# Shaping a nanobody against a HigA antitoxin

A phenylalanine stands out on one helix of the target, a HigA family addiction module antitoxin from the Terrabacteria group. With a neighbouring tryptophan and an isoleucine one turn away, it offers a hydrophobic surface to our binder, a nanobody.

Target sequence: MHIAYRLAKEIHIPQSRISDILSGERGITADTAMRFAMYFGTTPQFWLNIQNQYDLDMLKVSGKIVNMSDIRPYNLMQG

Starting nanobody: DVQLVESGGGLVQPGGSLRLSCAASESISDDHPMAWYRQGPGEQRELVAVILSKGRIAYADSVKGRFTISRDNAKNMVYLLMSNLRPEDTAVYYCNRIANNPWGQGTQVTVSS

A model of the two together, with the target as the first chain:
């Protein structure tokens, strides 16, 4: 909570949005990733890649990939 | 404010490994974002690795694949395992929250043949 207040002040977005992002209740958008990049001196991809990797990891641990097991690669289909 | 004490730095040869440790003065948990920064000679402090809640981790491109951030909440510790070290990794390394907490003294890492 305390860190979210200070960060929100420095990058000019609402404290509740920062708190939700840091807790994982809200995703990291391009606008937020750019603001973080400017503040921390990183690329915006640094922050966007966190979101992408997290989403993929959650899909894997959820077991939802089992529902995708019937998807066949295009290059393995007969003509 | 949280007091953070970094340790584990030293002199290593290129290709070597080090594990940096960060002891926190207060309890840390998965809800507390933590980060490692470094500052090379004449350079600005840069964010090297971050660990957020729910196991979300990112690395600067310059260290990806070589550095691993982790935490041990039971011991109030954050770690940075550095492998395949290069001369350009020479810096004072700081552990901190991702923003707006006082800096500790840091721990010097020097990679030189």
């Amino acid at each position: 909570m305390h860190i979210a207040y200070r960060l929100a002040k420095e990058i000019h977005i609402p404290q509740s949005r920062i708190s939700d992002i840091l807790s994982g209740e809200r995703g990291i958008t391009a606008d937020t990733a750019m603001r973080f990049a400017m503040y921390f001196g990183t690329t915006p991809q640094f922050w966007l890649n966190i979101q992408n990797q997290y989403d993929l990891d959650m899909l894997k641990v959820s077991g939802k990939i089992v529902n995708m097991s019937d998807i066949r690669p295009y290059n393995l289909m007969q003509g | 404010d949280v007091q953070l004490v970094e340790s584990g730095g030293g002199l290593v040869q290129p290709g070597g490994s080090l594990r940096l440790s960060c002891a926190a003065s207060e309890s840390i948990s998965d809800d507390h974002p933590m980060a490692w920064y470094r500052q090379g000679p004449g350079e600005q402090r840069e964010l090297v690795a971050v660990i957020l809640s729910k196991g979300r981790i990112a690395y600067a491109d310059s260290v990806k694949g070589r550095f691993t951030i982790s935490r041990d909440n039971a011991k109030n510790m954050v770690y940075l395992l550095m492998s395949n070290l290069r001369p350009e990794d020479t810096a004072v390394y700081y552990c901190n929250r991702i923003a707006n907490n006082p800096w500790g003294q840091g721990t010097q890492v020097t990679v030189s043949s």

All structures and outcomes here come from computation, so they are plausible predictions that no experiment has checked. Numbering runs sequentially along each chain and follows no antibody scheme.

The phenylalanine is target F46, and its patch, with W47 and I50, meets the binder's framework and CDR2. CDR2 also reaches the target's helix end and loop at I21 to E25, while CDR3 faces target I3, R6, Y39 and F40. Each round mutates the template, the best design so far.

## 1. Position 58

Mutating A to I at position 58, in CDR2, lowers predicted affinity sharply. Binder A58 rests against target F46 and I50, whereas the mutant cannot be placed on the target with confidence. A likely reason is that a branched side chain needs more room than this spot offers.

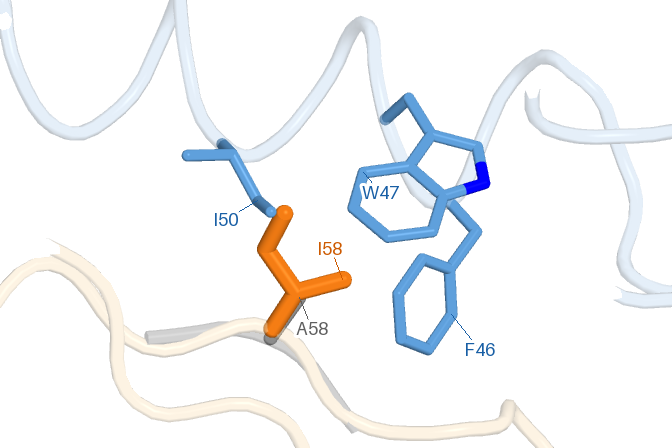
A to I at position 58, overlaid on the earlier pose, with the old side chain gray, the new one orange and target F46, W47 and I50 blue. Here and below, any dashes link polar atoms that lie close in one sampled model; the text counts only contacts that most of the models share.

## 2. Position 56

With R to M at position 56, in CDR2, the design underperforms in silico. Binder R56 lies against target I50 and Y54 and hydrogen bonds to the backbone of target I21 and L22. Methionine keeps the packing but cannot donate those bonds, which suggests that the polar tip of arginine matters.

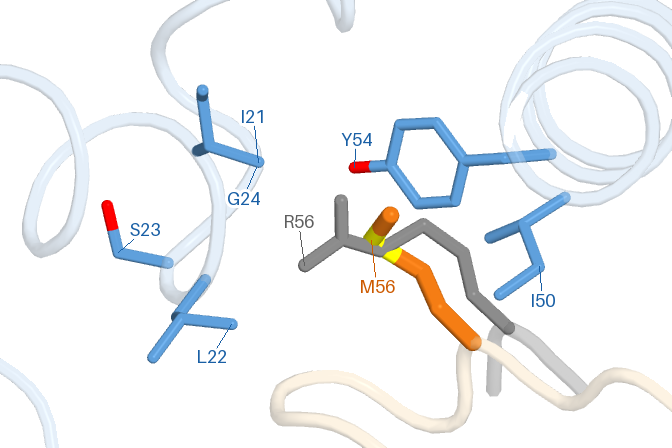
R to M at position 56, with target I21, L22, I50 and Y54.

## 3. Position 58

The mutation is A to D at position 58, and predicted affinity is far lower. No reliable complex emerges. Aspartate would press a charge against target F46 and I50, where alanine puts only a methyl group, so both its size and the cost of shedding water may count against it.

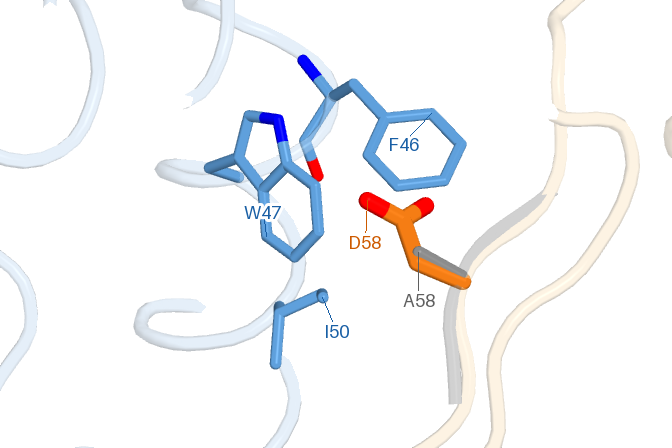
A to D at position 58, overlaid on the earlier pose beside target F46, W47 and I50.

## 4. Positions 97 and 98

In CDR3, R to K at position 97 comes with I to A at position 98. The pair underperforms heavily in silico. Binder R97 only grazes target I3, while binder I98 sits against target I3 and F40. Shrinking that hydrophobic side chain is a plausible cause, but the mutant's placement is uncertain and the mutations cannot be separated.

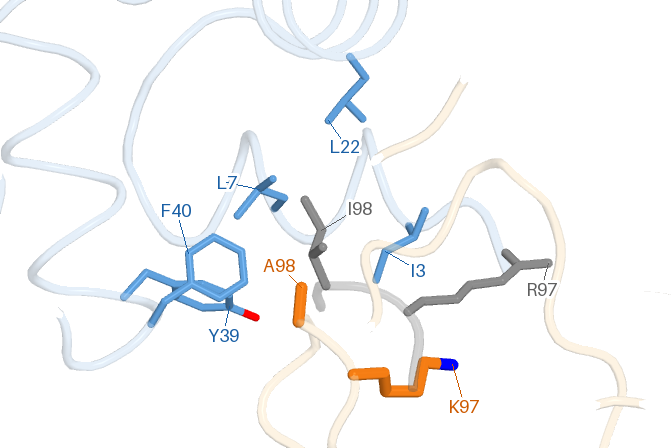
R to K at position 97 and I to A at position 98, near target I3 and F40.

## 5. Positions 98 and 100

Combining I to L at position 98 with N to D at position 100 raises predicted affinity, and this design becomes the template. Leucine preserves the contacts with target I3 and F40. Binder N100 had hydrogen bonded to target Y39 and, through its own backbone, to target R6. D100 instead lies against target I3 and bonds to its backbone, while the backbone of binder A99 takes up target R6.

Aspartate often suits the free backbone NH groups at the start of a helix, which may apply here. Still, neither mutation can be credited alone.

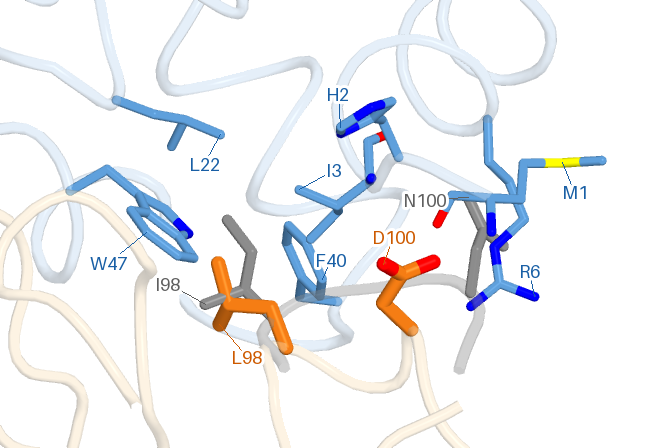
I to L at position 98 and N to D at position 100, with target I3, R6 and F40.

## 6. Position 33

Changing P to N at position 33, in CDR1, leaves predicted affinity about the same, so the template stays. Proline only brushes target I3 and L22, and asparagine settles against L22. Meanwhile CDR3 loses contacts with target I3 and rearranges those with R6, so gains and losses may cancel.

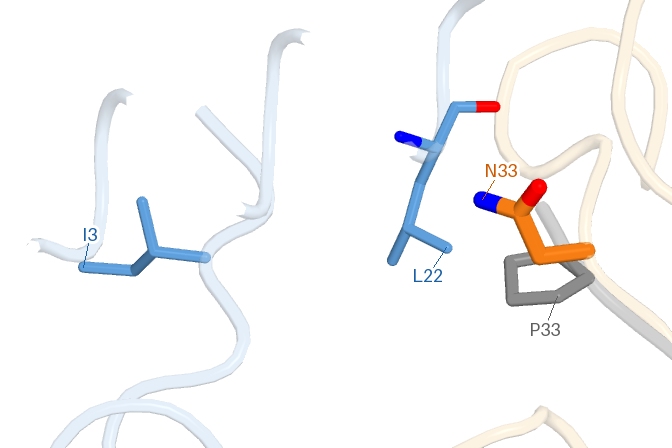
P to N at position 33, beside target I3 and L22.

## 7. Position 56

The variant with R to W at position 56 underperforms in silico. Tryptophan spreads over target G24, I50, Q51 and Y54, but arginine's hydrogen bonds to the target backbone disappear, as they do with methionine. Broader packing apparently cannot replace them. Carbonyls at the end of a helix are natural partners for a positively charged donor.

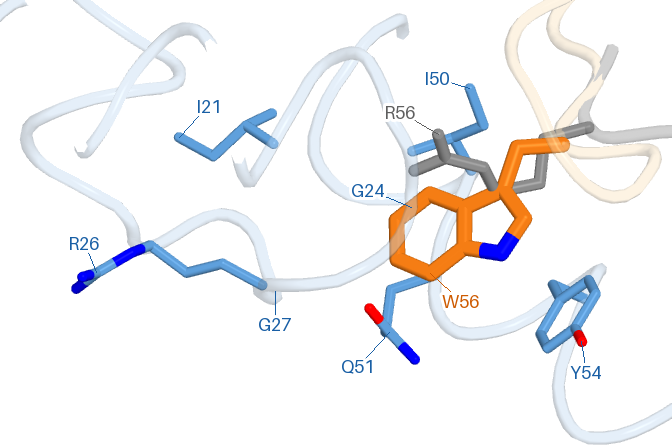
R to W at position 56, among target I21, G24, I50, Q51 and Y54.

## 8. Positions 57 and 58

Here I to K at position 57 accompanies A to D at position 58, and predicted affinity falls steeply. Binder I57 hardly reaches target I50, whereas A58 sits directly on the hydrophobic patch. The mutant finds no convincing orientation. Aspartate alone does the same in round 3, so we learn little about the lysine.

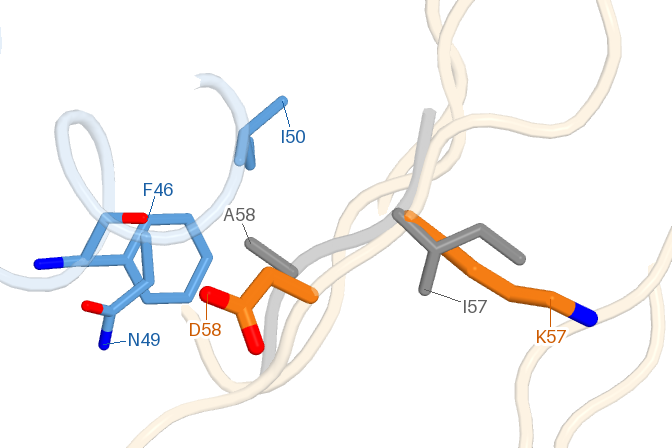
I to K at position 57 and A to D at position 58, with target F46, N49 and I50.

## 9. Positions 50 and 53

Two CDR2 mutations, V to M at position 50 and S to L at position 53, together underperform by a wide margin in silico. In the template, V50 touches target F46, and S53 hydrogen bonds to the backbone of target L22 and S23. Methionine might crowd the ring, and leucine has no hydroxyl to offer. Without a dependable model of the complex, either explanation remains possible.

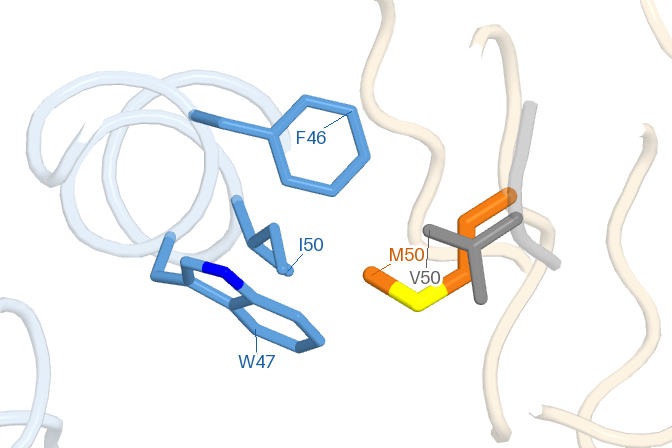
V to M at position 50, facing target F46, W47 and I50.

## 10. Positions 53 and 98

When S to R at position 53 is paired with L to I at position 98, predicted affinity is lower. Arginine still touches target S23 but gives up serine's hydrogen bonds to the target backbone. Isoleucine keeps target F40, while both it and binder D100 lose hold of target I3. Either site could account for the decline.

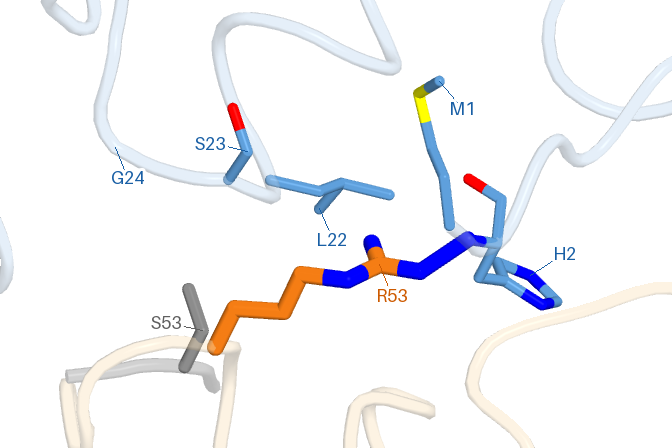
S to R at position 53, beside target L22, S23 and G24.

## 11. Position 100

The mutation D to I at position 100 performs on a par with the template in silico and is not kept. Aspartate's hydrogen bond to the backbone of target I3 gives way to packing against target I3 and R6. Nonpolar contact seems able to substitute for a polar bond here.

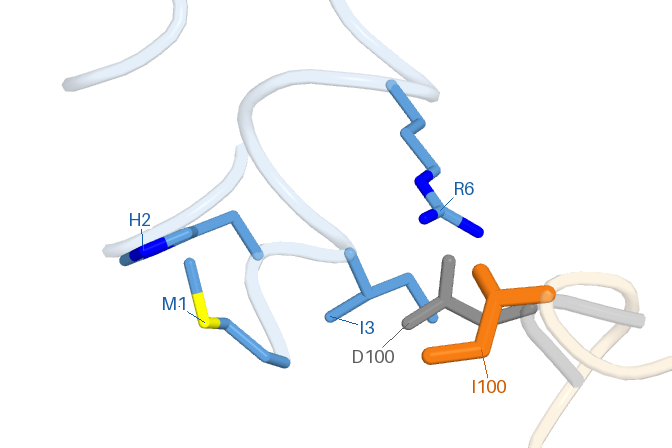
D to I at position 100, with target I3 and R6.

## 12. Position 58

With A to G at position 58, the design outperforms the template in silico and replaces it. Alanine presses on target F46 and I50, whereas glycine scarcely meets them, so the contacts alone do not explain the gain. Given the results with isoleucine and aspartate, one inference is that even a methyl group is a tight fit. Glycine's backbone freedom could also help.

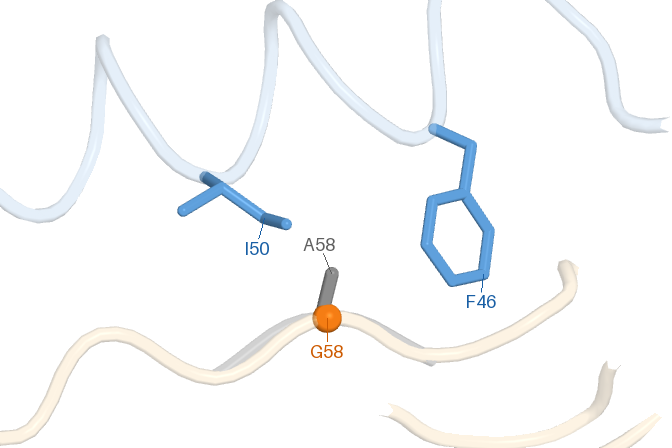
A to G at position 58, opposite target F46 and I50.

## 13. Positions 99 and 100

Introducing A to G at position 99 and D to G at position 100 makes no clear difference to predicted affinity, and the template stands. In the current template's model, A99 touches target F40 and D100 forms a salt bridge with target R6. Both interactions go, but the backbone of binder G99 bonds to target R6, and binder L98 reaches target W47. The salt bridge appears replaceable.

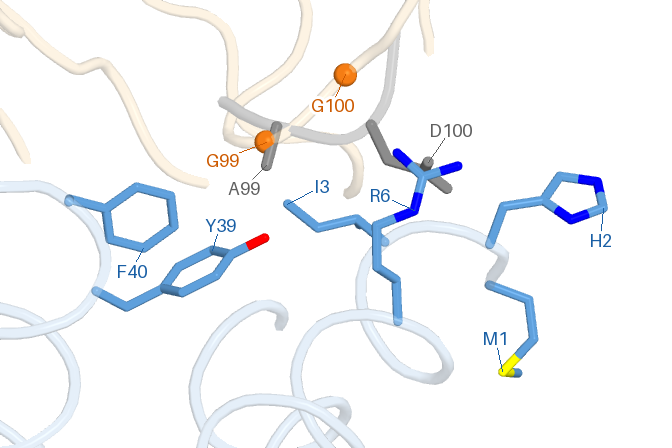
A to G at position 99 and D to G at position 100, near target I3, R6, Y39 and F40.

## 14. Position 100

After the mutation D to F at position 100, predicted affinity is higher, and the variant becomes the template. The salt bridge to target R6 is lost, but phenylalanine nestles among target I3, R6, L7 and Y39, and its backbone hydrogen bonds to R6. The ring probably suits a surface made of aliphatic side chains, a tyrosine and the stem of an arginine. Isoleucine, in round 11, covers only part of it.

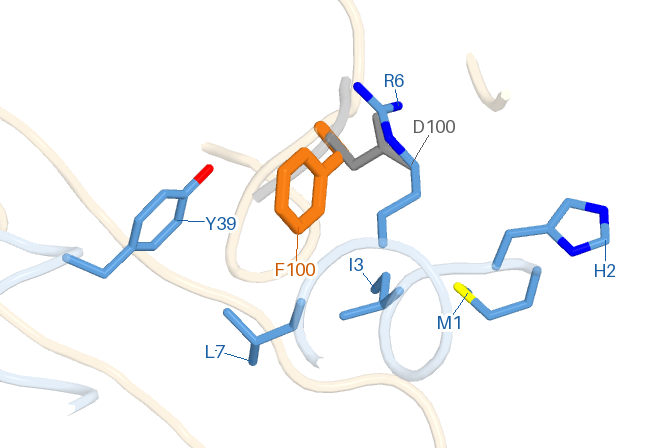
D to F at position 100, among target I3, R6, L7 and Y39.

## 15. Positions 56 and 100

This round joins R to M at position 56 with F to L at position 100, and the design greatly underperforms in silico. Methionine again forfeits the bonds to the backbone of target I21 and L22. Leucine touches target I3 and R6 but loses L7, Y39 and the hydrogen bond to R6. The drop exceeds that for methionine alone, suggesting that both mutations contribute, although round 2 uses a different template.

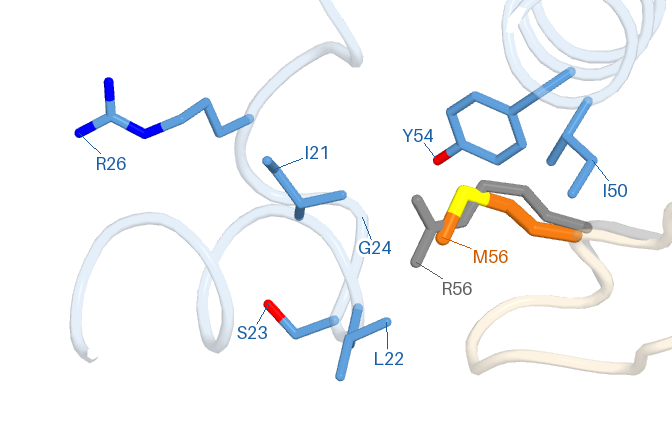
R to M at position 56, with target I21, L22, G24, I50 and Y54.

## 16. Position 58

Mutating G to K at position 58 gives much lower predicted affinity. Glycine just skirts target F46 and I50, and with lysine there is no trustworthy placement. Hydrophobic, acidic and basic replacements have now all fared poorly here, which points to size as their shared problem.

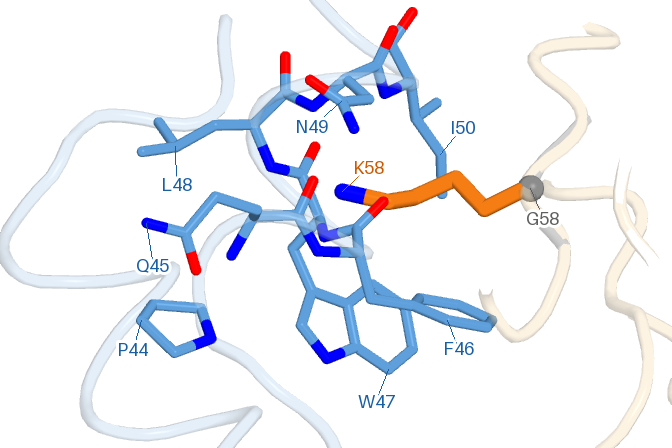
G to K at position 58, overlaid on the earlier pose near target F46, W47, N49 and I50.

## 17. Position 54

The CDR2 mutation K to S at position 54 underperforms in silico. Lysine lies along target G24 and Y54 and forms a salt bridge with target E25. Serine instead touches target S23 and makes a backbone-to-backbone bond with target L22, while the side chain of binder S53 loses its hydrogen bonds. The cost may come from the missing charge pair, the rearranged loop or both.

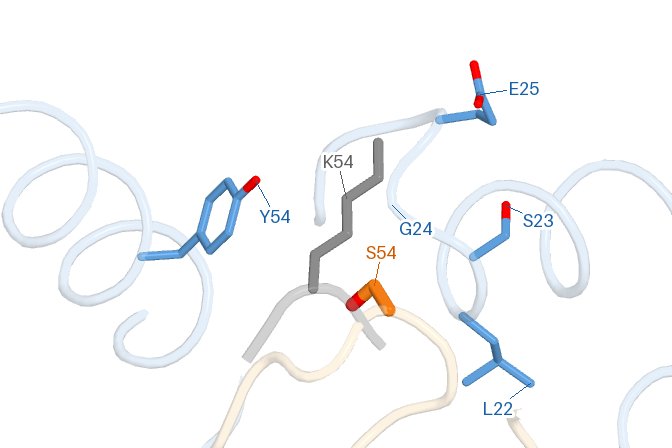
K to S at position 54, with target L22, S23, G24, E25 and Y54.

## 18. Positions 59 and 98

Pairing Y to T at position 59, in CDR2, with L to I at position 98 lowers predicted affinity. Either residue at 59 only skims target F46. Isoleucine keeps leucine's contact with target F40 and adds target I3, so the contacts offer no clear explanation. Rounds 5 and 10 also fit a preference for leucine, but that swap is never tested alone.

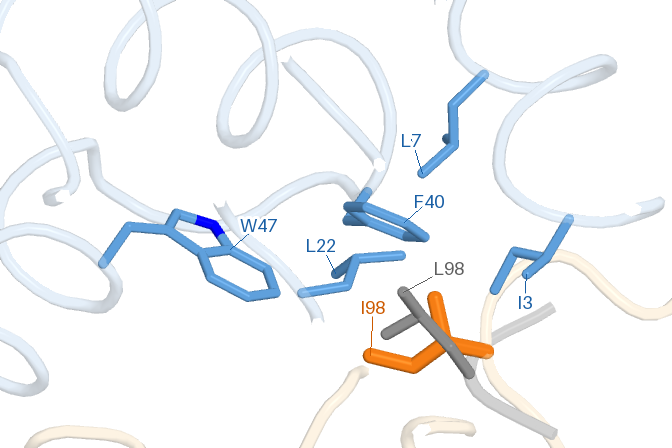
L to I at position 98, among target I3, L7, L22, F40 and W47.

## What this target asks of a binder

The best design is the template from round 14. It carries A to G at position 58, I to L at position 98 and N to F at position 100. It far outperforms the starting nanobody in silico, and its interface is modelled with confidence.

Final nanobody: DVQLVESGGGLVQPGGSLRLSCAASESISDDHPMAWYRQGPGEQRELVAVILSKGRIGYADSVKGRFTISRDNAKNMVYLLMSNLRPEDTAVYYCNRLAFNPWGQGTQVTVSS

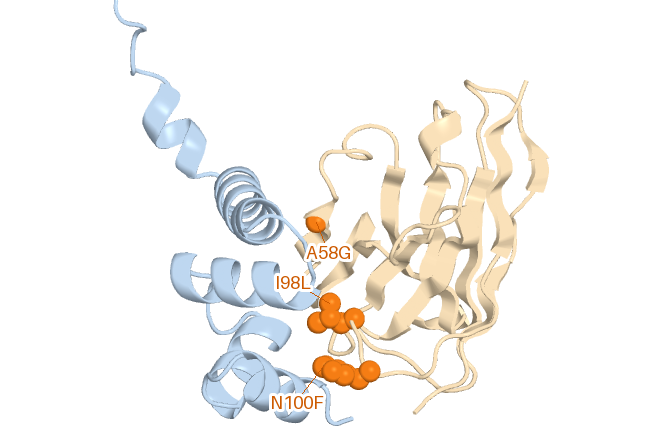
The final complex, with the target pale blue, the binder pale orange and the side chains that differ from the start as orange spheres.

Opposite target F46 and I50, the predictions favor glycine at binder position 58. Nearby, binder L47, V50 and L52 cover the hydrophobic patch, though none is varied alone. In CDR3, they favor an aromatic ring at 100, spanning target I3, R6, L7 and Y39, and more tentatively a leucine at 98 against target F40.

Along target I21 to E25, the predictions favor polar partners: binder R56 and probably S53 to hydrogen bond with the backbone, and binder K54 to pair with the glutamate. They argue against anything larger than alanine at 58, against trading the hydrogen bonds of R56 for hydrophobic bulk, and against shortening K54 to serine.